# A nanobody against a Mesoflavibacter endonuclease domain-containing protein

The binder covers a surface made of two stretches of helix and their neighbouring loops, where aromatic and aliphatic side chains lie among polar ones. This surface belongs to an endonuclease domain-containing protein from an unclassified Mesoflavibacter, and the sequence may represent just one domain of it. The binder is a 122-residue nanobody (VHH).

Target: MYRKRIHSKTELKGLRAELRQSLTPAEAFLWSHLKAKQFHDLRFNRQHSIGYYIVDFYCAKLKLIIELDGEVHNNAVQAEKDQLRTNYLNSLGYTVIRFENKMVFDNLTSVFRSLEEYIS

Starting nanobody: QVQLQESGGGLVQPGGSLRLSCSASGSISGMFSMGWYRQALGKQRELVANILESGSTSYIDSVKGRFTISRDNAKNMVYLQMNSLKPEDTAVYFCNAFLMNRRNPALAELYWGQGTQVTVSS

A model of the two together, with the target as the first chain:
Amino acid sequence: MYRKRIHSKTELKGLRAELRQSLTPAEAFLWSHLKAKQFHDLRFNRQHSIGYYIVDFYCAKLKLIIELDGEVHNNAVQAEKDQLRTNYLNSLGYTVIRFENKMVFDNLTSVFRSLEEYIS
Amino acid sequence: QVQLQESGGGLVQPGGSLRLSCSASGSISGMFSMGWYRQALGKQRELVANILESGSTSYIDSVKGRFTISRDNAKNMVYLQMNSLKPEDTAVYFCNAFLMNRRNPALAELYWGQGTQVTVSS
Repeated sequence: MYRKRIHSKTELKGLRAELRQSLTPAEAFLWSHLKAKQFHDLRFNRQHSIGYYIVDFYCAKLKLIIELDGEVHNNAVQAEKDQLRTNYLNSLGYTVIRFENKMVFDNLTSVFRSLEEYIS
Repeated sequence: QVQLQESGGGLVQPGGSLRLSCSASGSISGMFSMGWYRQALGKQRELVANILESGSTSYIDSVKGRFTISRDNAKNMVYLQMNSLKPEDTAVYFCNAFLMNRRNPALAELYWGQGTQVTVSS
């Protein structure tokens, strides 16, 4: 949840450092399959800064952002913030794809199939 | 350090069956998931099937109904039963295992086997 908030530049620097020192279990699982060009020889970066946001995973070649969400019951305020975040990233030319943490664990094949749709 | 060893590959005719096995040894505490990937000549390695310690499974569409992944948690083994084999299934098959570190997920590790060749040809 904290990764979706818009922060001042100073807060963003501190938040980026903190986030780069930690991973959720779902992020660790997905990252273990993406890192070191293991997925279709594509370079992914984790906890990457794009404008005022830190994104979970990013592939520069595809301009593809991957976001993992742990909570299904986000309130209306959080949902509006997520849409503002997505609109901003889309306006910069990035595609945002989101997966629930449960899907990463329970249906990794579907996660990969979704990502493969962006590979020409 | 975890070592994964595949076995059961070979040459088989179209329509035939093979059963791949993968054993895990070493520091295997926290083995959360095991899976099978394949890499055909000149192609990228692709996920085929995955199974969690809970028994939950997932498969790519091209093998659903023909391949079955299973695991024996007590023996730290994963199996891939491959039925109705087609020439398109020809590849090197790799086992992997993901060891979760619940105290520090950043230390979680994904391990790979060396691969076993499966060739489906008449």

All structures and outcomes here are computed, and none has been checked by experiment. Residues are numbered sequentially along each chain, without an antibody numbering scheme. Mutations are always in the binder, and each variant is built on and compared with the current lead, initially the starting nanobody.

## The CDR loops and the two helical stretches

Q: What does M100T do in CDR3?

A: The modelled interaction gets much weaker. The binder's Met100 lies against the target's Pro25, whereas the variant has no reliably predicted binding position. Threonine is shorter and more polar, so it probably cannot reach and cover the proline ring as methionine does.

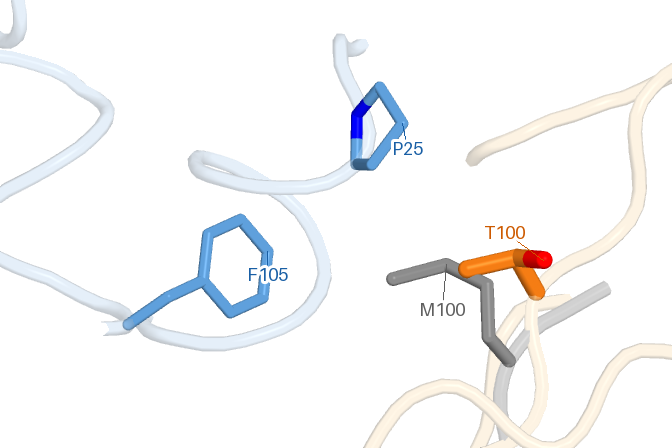
M100T near Pro25 and Phe105, with the old side chain in gray, the new one in orange and target residues in blue. The close-ups each come from a single predicted structure, whose polar contacts are dashed; the text counts only contacts that most of the models share.

Q: How does T57N+A106V+L110T fare?

A: It brings a large predicted loss. In the lead, the binder's Thr57 and Ala106 only graze the target's Asp106 and Leu23, respectively, while its Leu110 rests on the target's Ser32 and His33. The variant cannot be placed with confidence. Shortening Leu110 is a plausible cause, but the three effects cannot be separated.

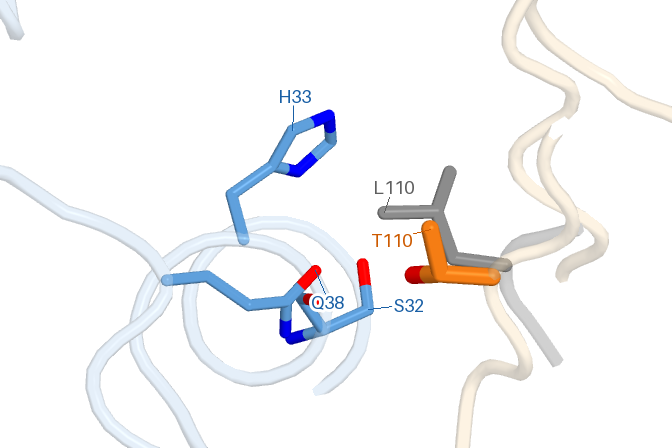
L110T, overlaid on the lead's pose, near the target's Ser32, His33 and Gln38.

Q: What follows from L52K in CDR2?

A: Predicted binding falls sharply. The binder's Leu52 sits against the target's Phe105, and with lysine there the model finds no dependable arrangement. A long, charged side chain is probably a poor substitute for a compact hydrocarbon beside this ring.

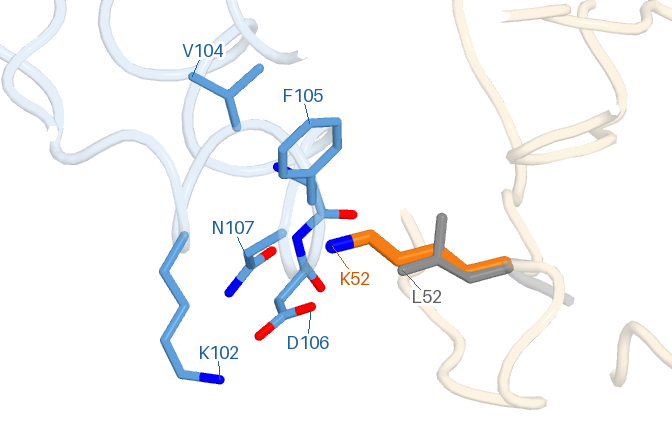
L52K, overlaid on the lead's pose, near the target's Lys102, Phe105 and Asp106.

Q: What is the effect of S58P+A108L+L110S?

A: The modelled interaction is far weaker. Beforehand, the binder's Ser58 meets the target's Asn107, Ala108 brushes the target's Ala28, and Leu110 covers the target's Ser32 and His33. Afterwards, the binding position is uncertain. Proline restricts the backbone, leucine adds bulk and serine removes nonpolar surface, and any of these could contribute.

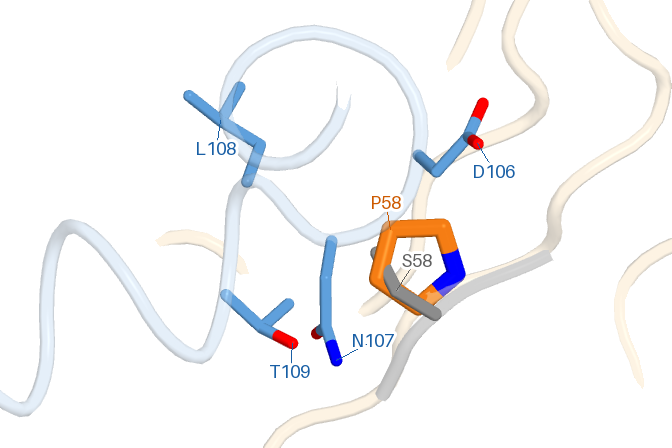
S58P, overlaid on the lead's pose, beside the target's Asp106 through Thr109.

Q: How does L52N+Y59S+P105A compare with the current lead?

A: The predicted loss is large, and the variant has no trustworthy placement. Three contacting binder residues change together. Leu52 touches the target's Phe105, Tyr59 makes a backbone hydrogen bond with the target's Thr109, and Pro105 nestles against the target's Leu23, Thr24 and Pro25. Each replacement offers less nonpolar surface, but none can be blamed individually.

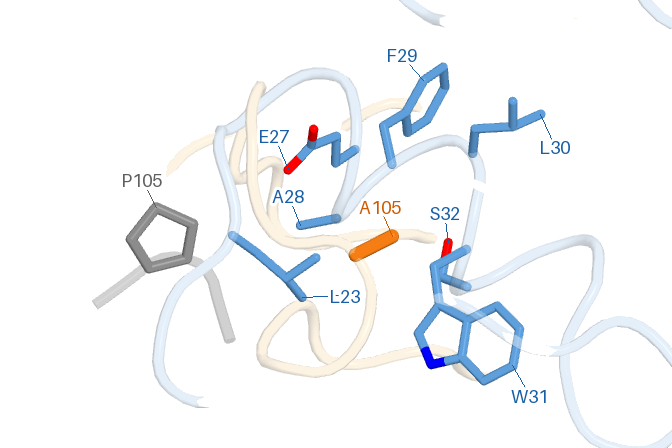
P105A, overlaid on the lead's pose, near target residues including Leu23, Ala28 and Phe29.

Q: What happens with L110Y in CDR3?

A: The modelled interaction weakens greatly. The binder's Leu110 fits against the target's Ser32 and His33, but the tyrosine variant finds no convincing fit. Its rigid ring may be the wrong shape for this spot. The smaller residues tried here earlier came with other mutations, so they are weaker evidence about size.

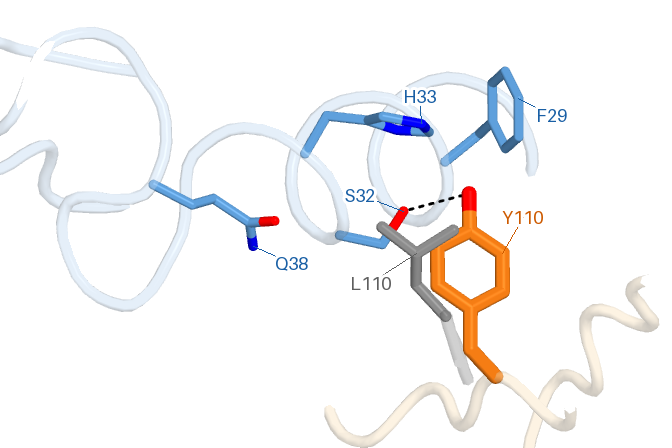
L110Y beside the target's Phe29, Ser32, His33 and Gln38.

Q: What does L52T do?

A: A large predicted loss results. With threonine in place of the leucine that meets the target's Phe105, the complex is no longer modelled confidently. Like lysine, threonine brings a polar group to this position, which may suit the aromatic neighbour poorly.

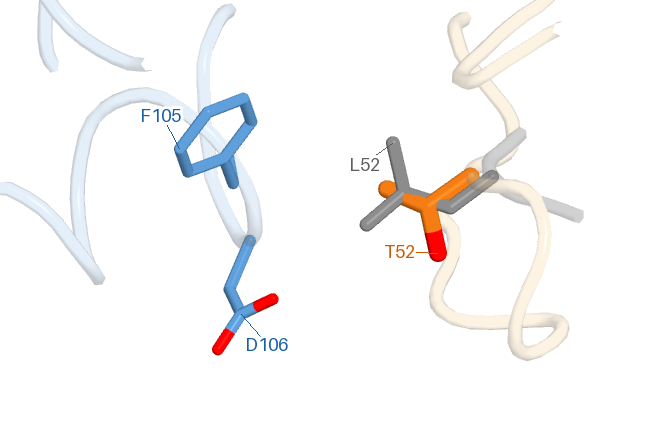
L52T beside the target's Phe105 and Asp106.

Q: How does A108L fare by itself?

A: Predicted binding is much weaker. The binder's Ala108 makes only glancing contact with the target's Ala28, yet leucine leaves the binding position unresolved. The larger side chain may crowd the helix or reshape CDR3. This mutation could have been enough to account for the S58P+A108L+L110S result.

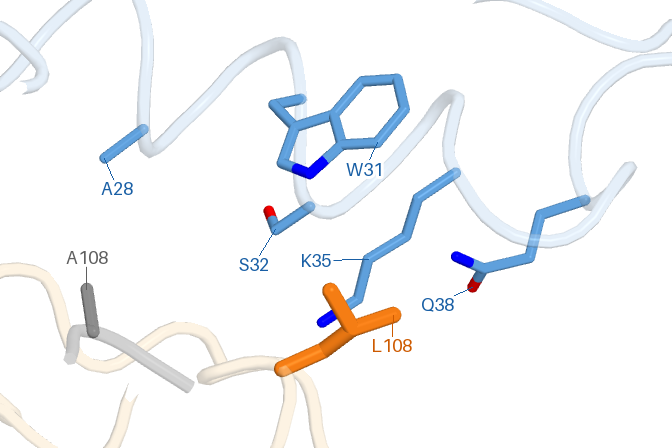
A108L, overlaid on the lead's pose, near the target's Ala28, Trp31 and Ser32.

Q: What comes of S33R+S58N+L110I, with one mutation in each CDR?

A: The modelled interaction drops steeply. In the lead, the binder's Ser33 touches the target's Phe29, Ser58 touches the target's Asn107, and Leu110 touches the target's Ser32 and His33. No reliable complex emerges for the variant. Arginine may be too large for the serine's place, though the other two mutations could also matter.

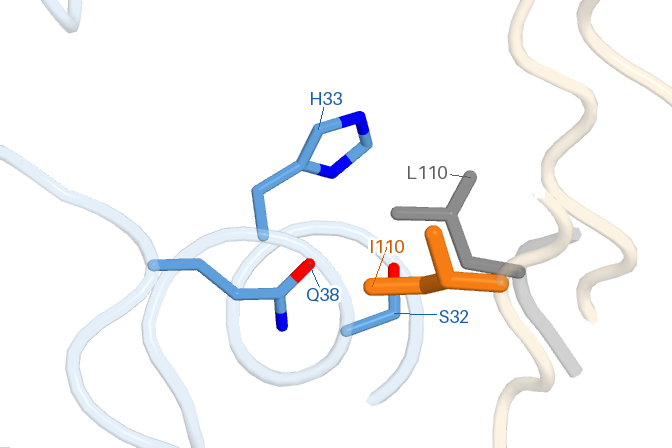
L110I, overlaid on the lead's pose, near the target's Ser32, His33 and Gln38.

Q: What about L52M+Y59F+F98E?

A: This gives a large predicted loss, with no secure placement. The binder's Leu52 and Tyr59 had contacted the target's Phe105 and Thr109, while Phe98 had spanned the target's Ala28, Phe29 and Ser32. Putting a charge on that mostly nonpolar patch looks the likeliest cause, although F98E is not tested alone.

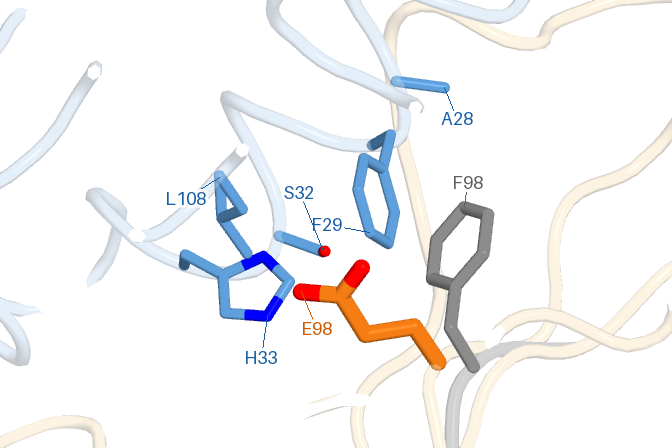
F98E, overlaid on the lead's pose, near the target's Ala28, Phe29 and Ser32.

## CDR2 and the surface around the target's Asp106

Q: What does L52V do?

A: The modelled interaction gets much stronger, and this variant becomes the current lead. Where leucine pressed against the target's Phe105, valine only skims Phe105 and Asp106, and the binder's Ser56 now meets the target's Asp106. The shorter side chain may let CDR2 settle differently, though the contacts do not fully explain so large a gain. Valine resembles threonine in shape, so their opposite outcomes suggest that staying nonpolar matters.

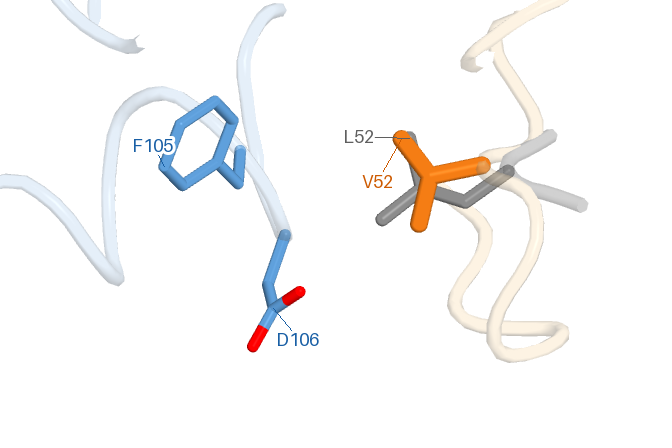
L52V beside the target's Phe105 and Asp106.

Q: What happens when S56I is added?

A: There is a large predicted loss. The binder's Ser56 lies against the target's Asp106, and the isoleucine variant cannot be positioned reliably. A bulkier, nonpolar group may be hard to accommodate there while the rest of the loop is unchanged.

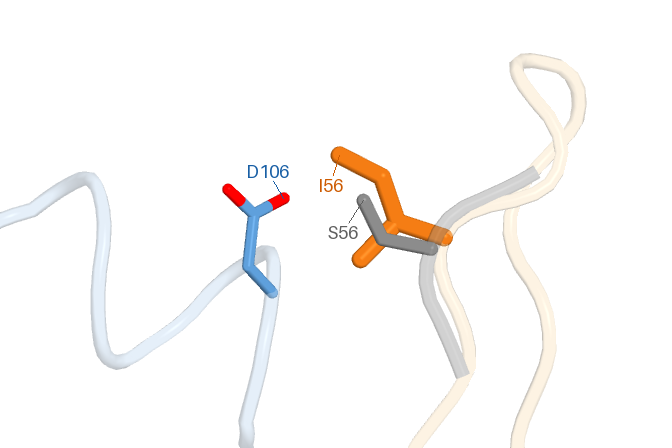
S56I, overlaid on the lead's pose, beside the target's Asp106.

Q: How does M31I+S56I+S58D fare?

A: It yields a predicted gain, and all three mutations pass into the current lead. Binder position 31 has no consistent target contact before or after, and Ile56 keeps the contact with the target's Asp106. The binder's Ser58 had touched the target's Asn107 and Thr109. Asp58 also reaches Asp106, and hydrogen-bonds to the backbone of the target's Leu108 and Thr109 and to the Thr109 side chain.

Meanwhile, the binder's Tyr37 loses its packing with the target's His33, and Tyr59 loses its backbone bond to Thr109. A carboxylate suits the exposed backbone NH groups at the start of a helix, so Asp58 may be what offsets these losses and makes Ile56 acceptable. No variant isolates it, however.

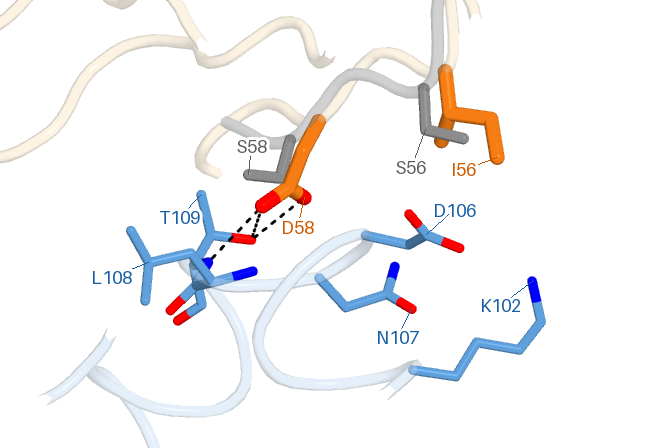
S58D and S56I near the target's Lys102 and Asp106 through Thr109.

## CDR3 and CDR2 across the target surface

Q: What is the effect of P105G in CDR3?

A: The modelled interaction becomes far weaker. The binder's Pro105 fits against the target's Leu23, Thr24 and Pro25, while the glycine variant has no well-defined binding position. Glycine removes the ring and frees the backbone, probably costing both contact surface and loop shape.

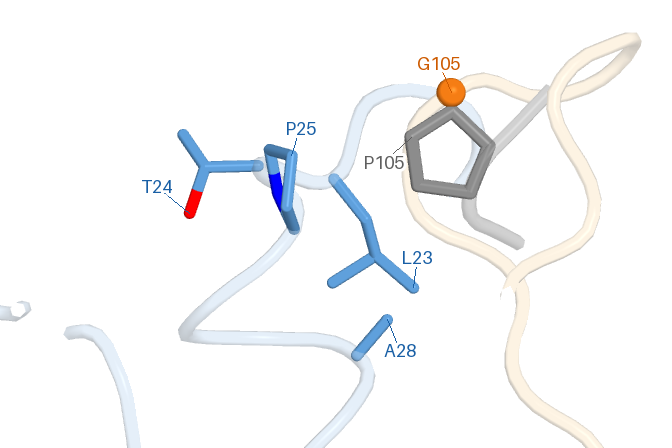
P105G, overlaid on the lead's pose, near the target's Leu23, Thr24, Pro25 and Ala28.

Q: What does T57V+D58F+A106G do?

A: Predicted binding suffers heavily, and the placement becomes uncertain. The binder's Thr57 had only brushed the target's Asp106, and its Ala106 the target's Gln21 and Leu23. Asp58, by contrast, had bonded to the target's Leu108 and Thr109. Phenylalanine cannot replace those hydrogen bonds, which makes it the main suspect among the three.

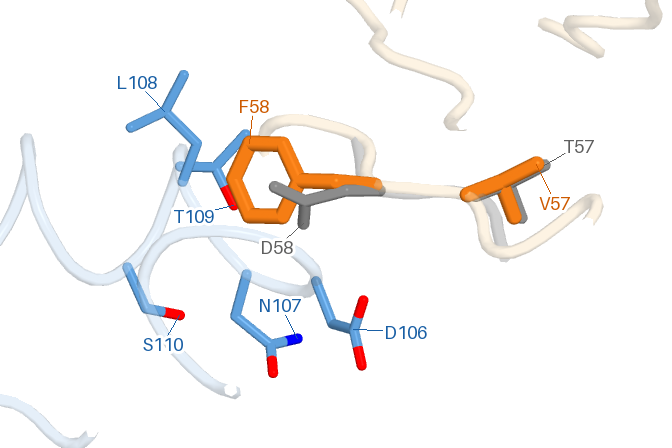
D58F and T57V, overlaid on the lead's pose, beside the target's Asp106 through Ser110.

Q: How does N96D+F98I+E109N compare?

A: The outcome is a large predicted loss. In the lead, the binder's Asn96 and Glu109 lightly touch the target's His33 and Lys35, respectively, and Phe98 covers the target's Ala28, Phe29 and Ser32. The variant gives no dependable complex. Isoleucine may cover less than the aromatic ring did, but the two charge changes could contribute too.

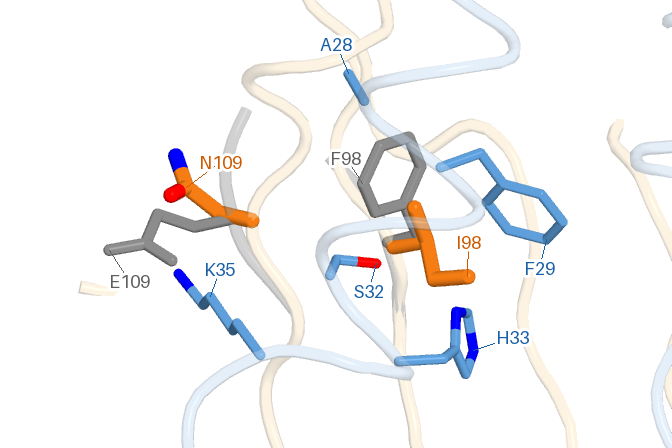
F98I and E109N, overlaid on the lead's pose, near the target's Ala28, Phe29, Ser32, His33 and Lys35.

Q: What happens with V52L, which restores the starting residue?

A: The modelled interaction gets stronger, and the mutation is kept. Valine's light touch on the target's Phe105 and Asp106 gives way to leucine's closer contact with Phe105, and the binder's Trp112 gains a hydrogen bond to the target's Gln38. Since valine was preferred earlier, the best size here seems to depend on the surroundings, which now include Ile56 and Asp58.

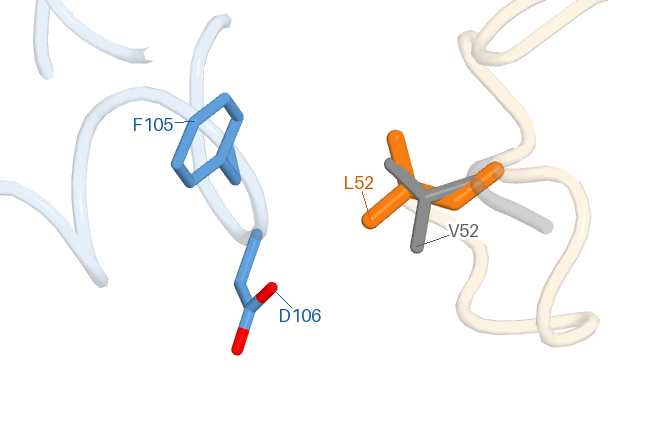
V52L beside the target's Phe105 and Asp106.

## The whole interface

The best design overall is the starting nanobody with M31I+S56I+S58D. Its interface is confidently modelled and represents a large predicted gain over the start.

Final nanobody: QVQLQESGGGLVQPGGSLRLSCSASGSISGIFSMGWYRQALGKQRELVANILESGITDYIDSVKGRFTISRDNAKNMVYLQMNSLKPEDTAVYFCNAFLMNRRNPALAELYWGQGTQVTVSS

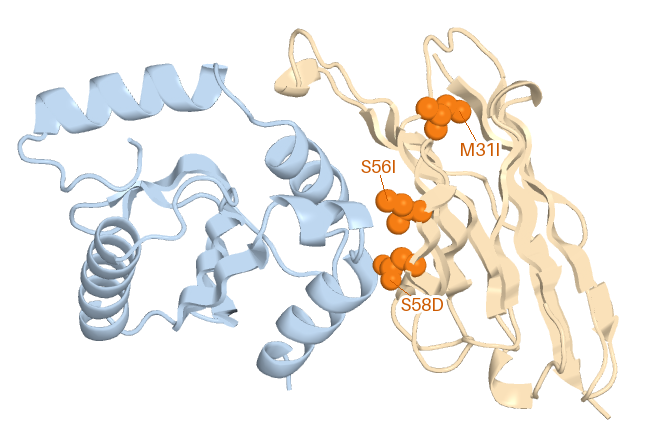
The final complex, with the target in pale blue, the binder in pale orange and side chains that differ from the start as orange spheres.

Along the first helical stretch, the predictions favor keeping the binder's nonpolar CDR3 residues: Met100 on the target's Pro25, Pro105 on the target's Leu23 through Pro25, and Leu110 on the target's Ser32 and His33. The binder's aromatic Phe98, over the target's Ala28, Phe29 and Ser32, also appears useful, although it was only changed in combinations.

On the second stretch, they favor an aliphatic residue at binder position 52 beside the target's Phe105, with leucine preferred in the final setting. They also favor a hydrogen-bond acceptor, Asp58, facing the target's Leu108 and Thr109. The binder's framework adds untested contacts: Leu47 and Ile60 lie on this helix, while Tyr37 and Trp112 hydrogen-bond to the target's His33 and Gln38.

The predictions disfavor polar or charged residues at binder position 52, threonine at 100, glycine at 105, and extra bulk such as leucine at 108 or tyrosine at 110. They favor isoleucine at binder position 56 only in the company of Ile31 and Asp58.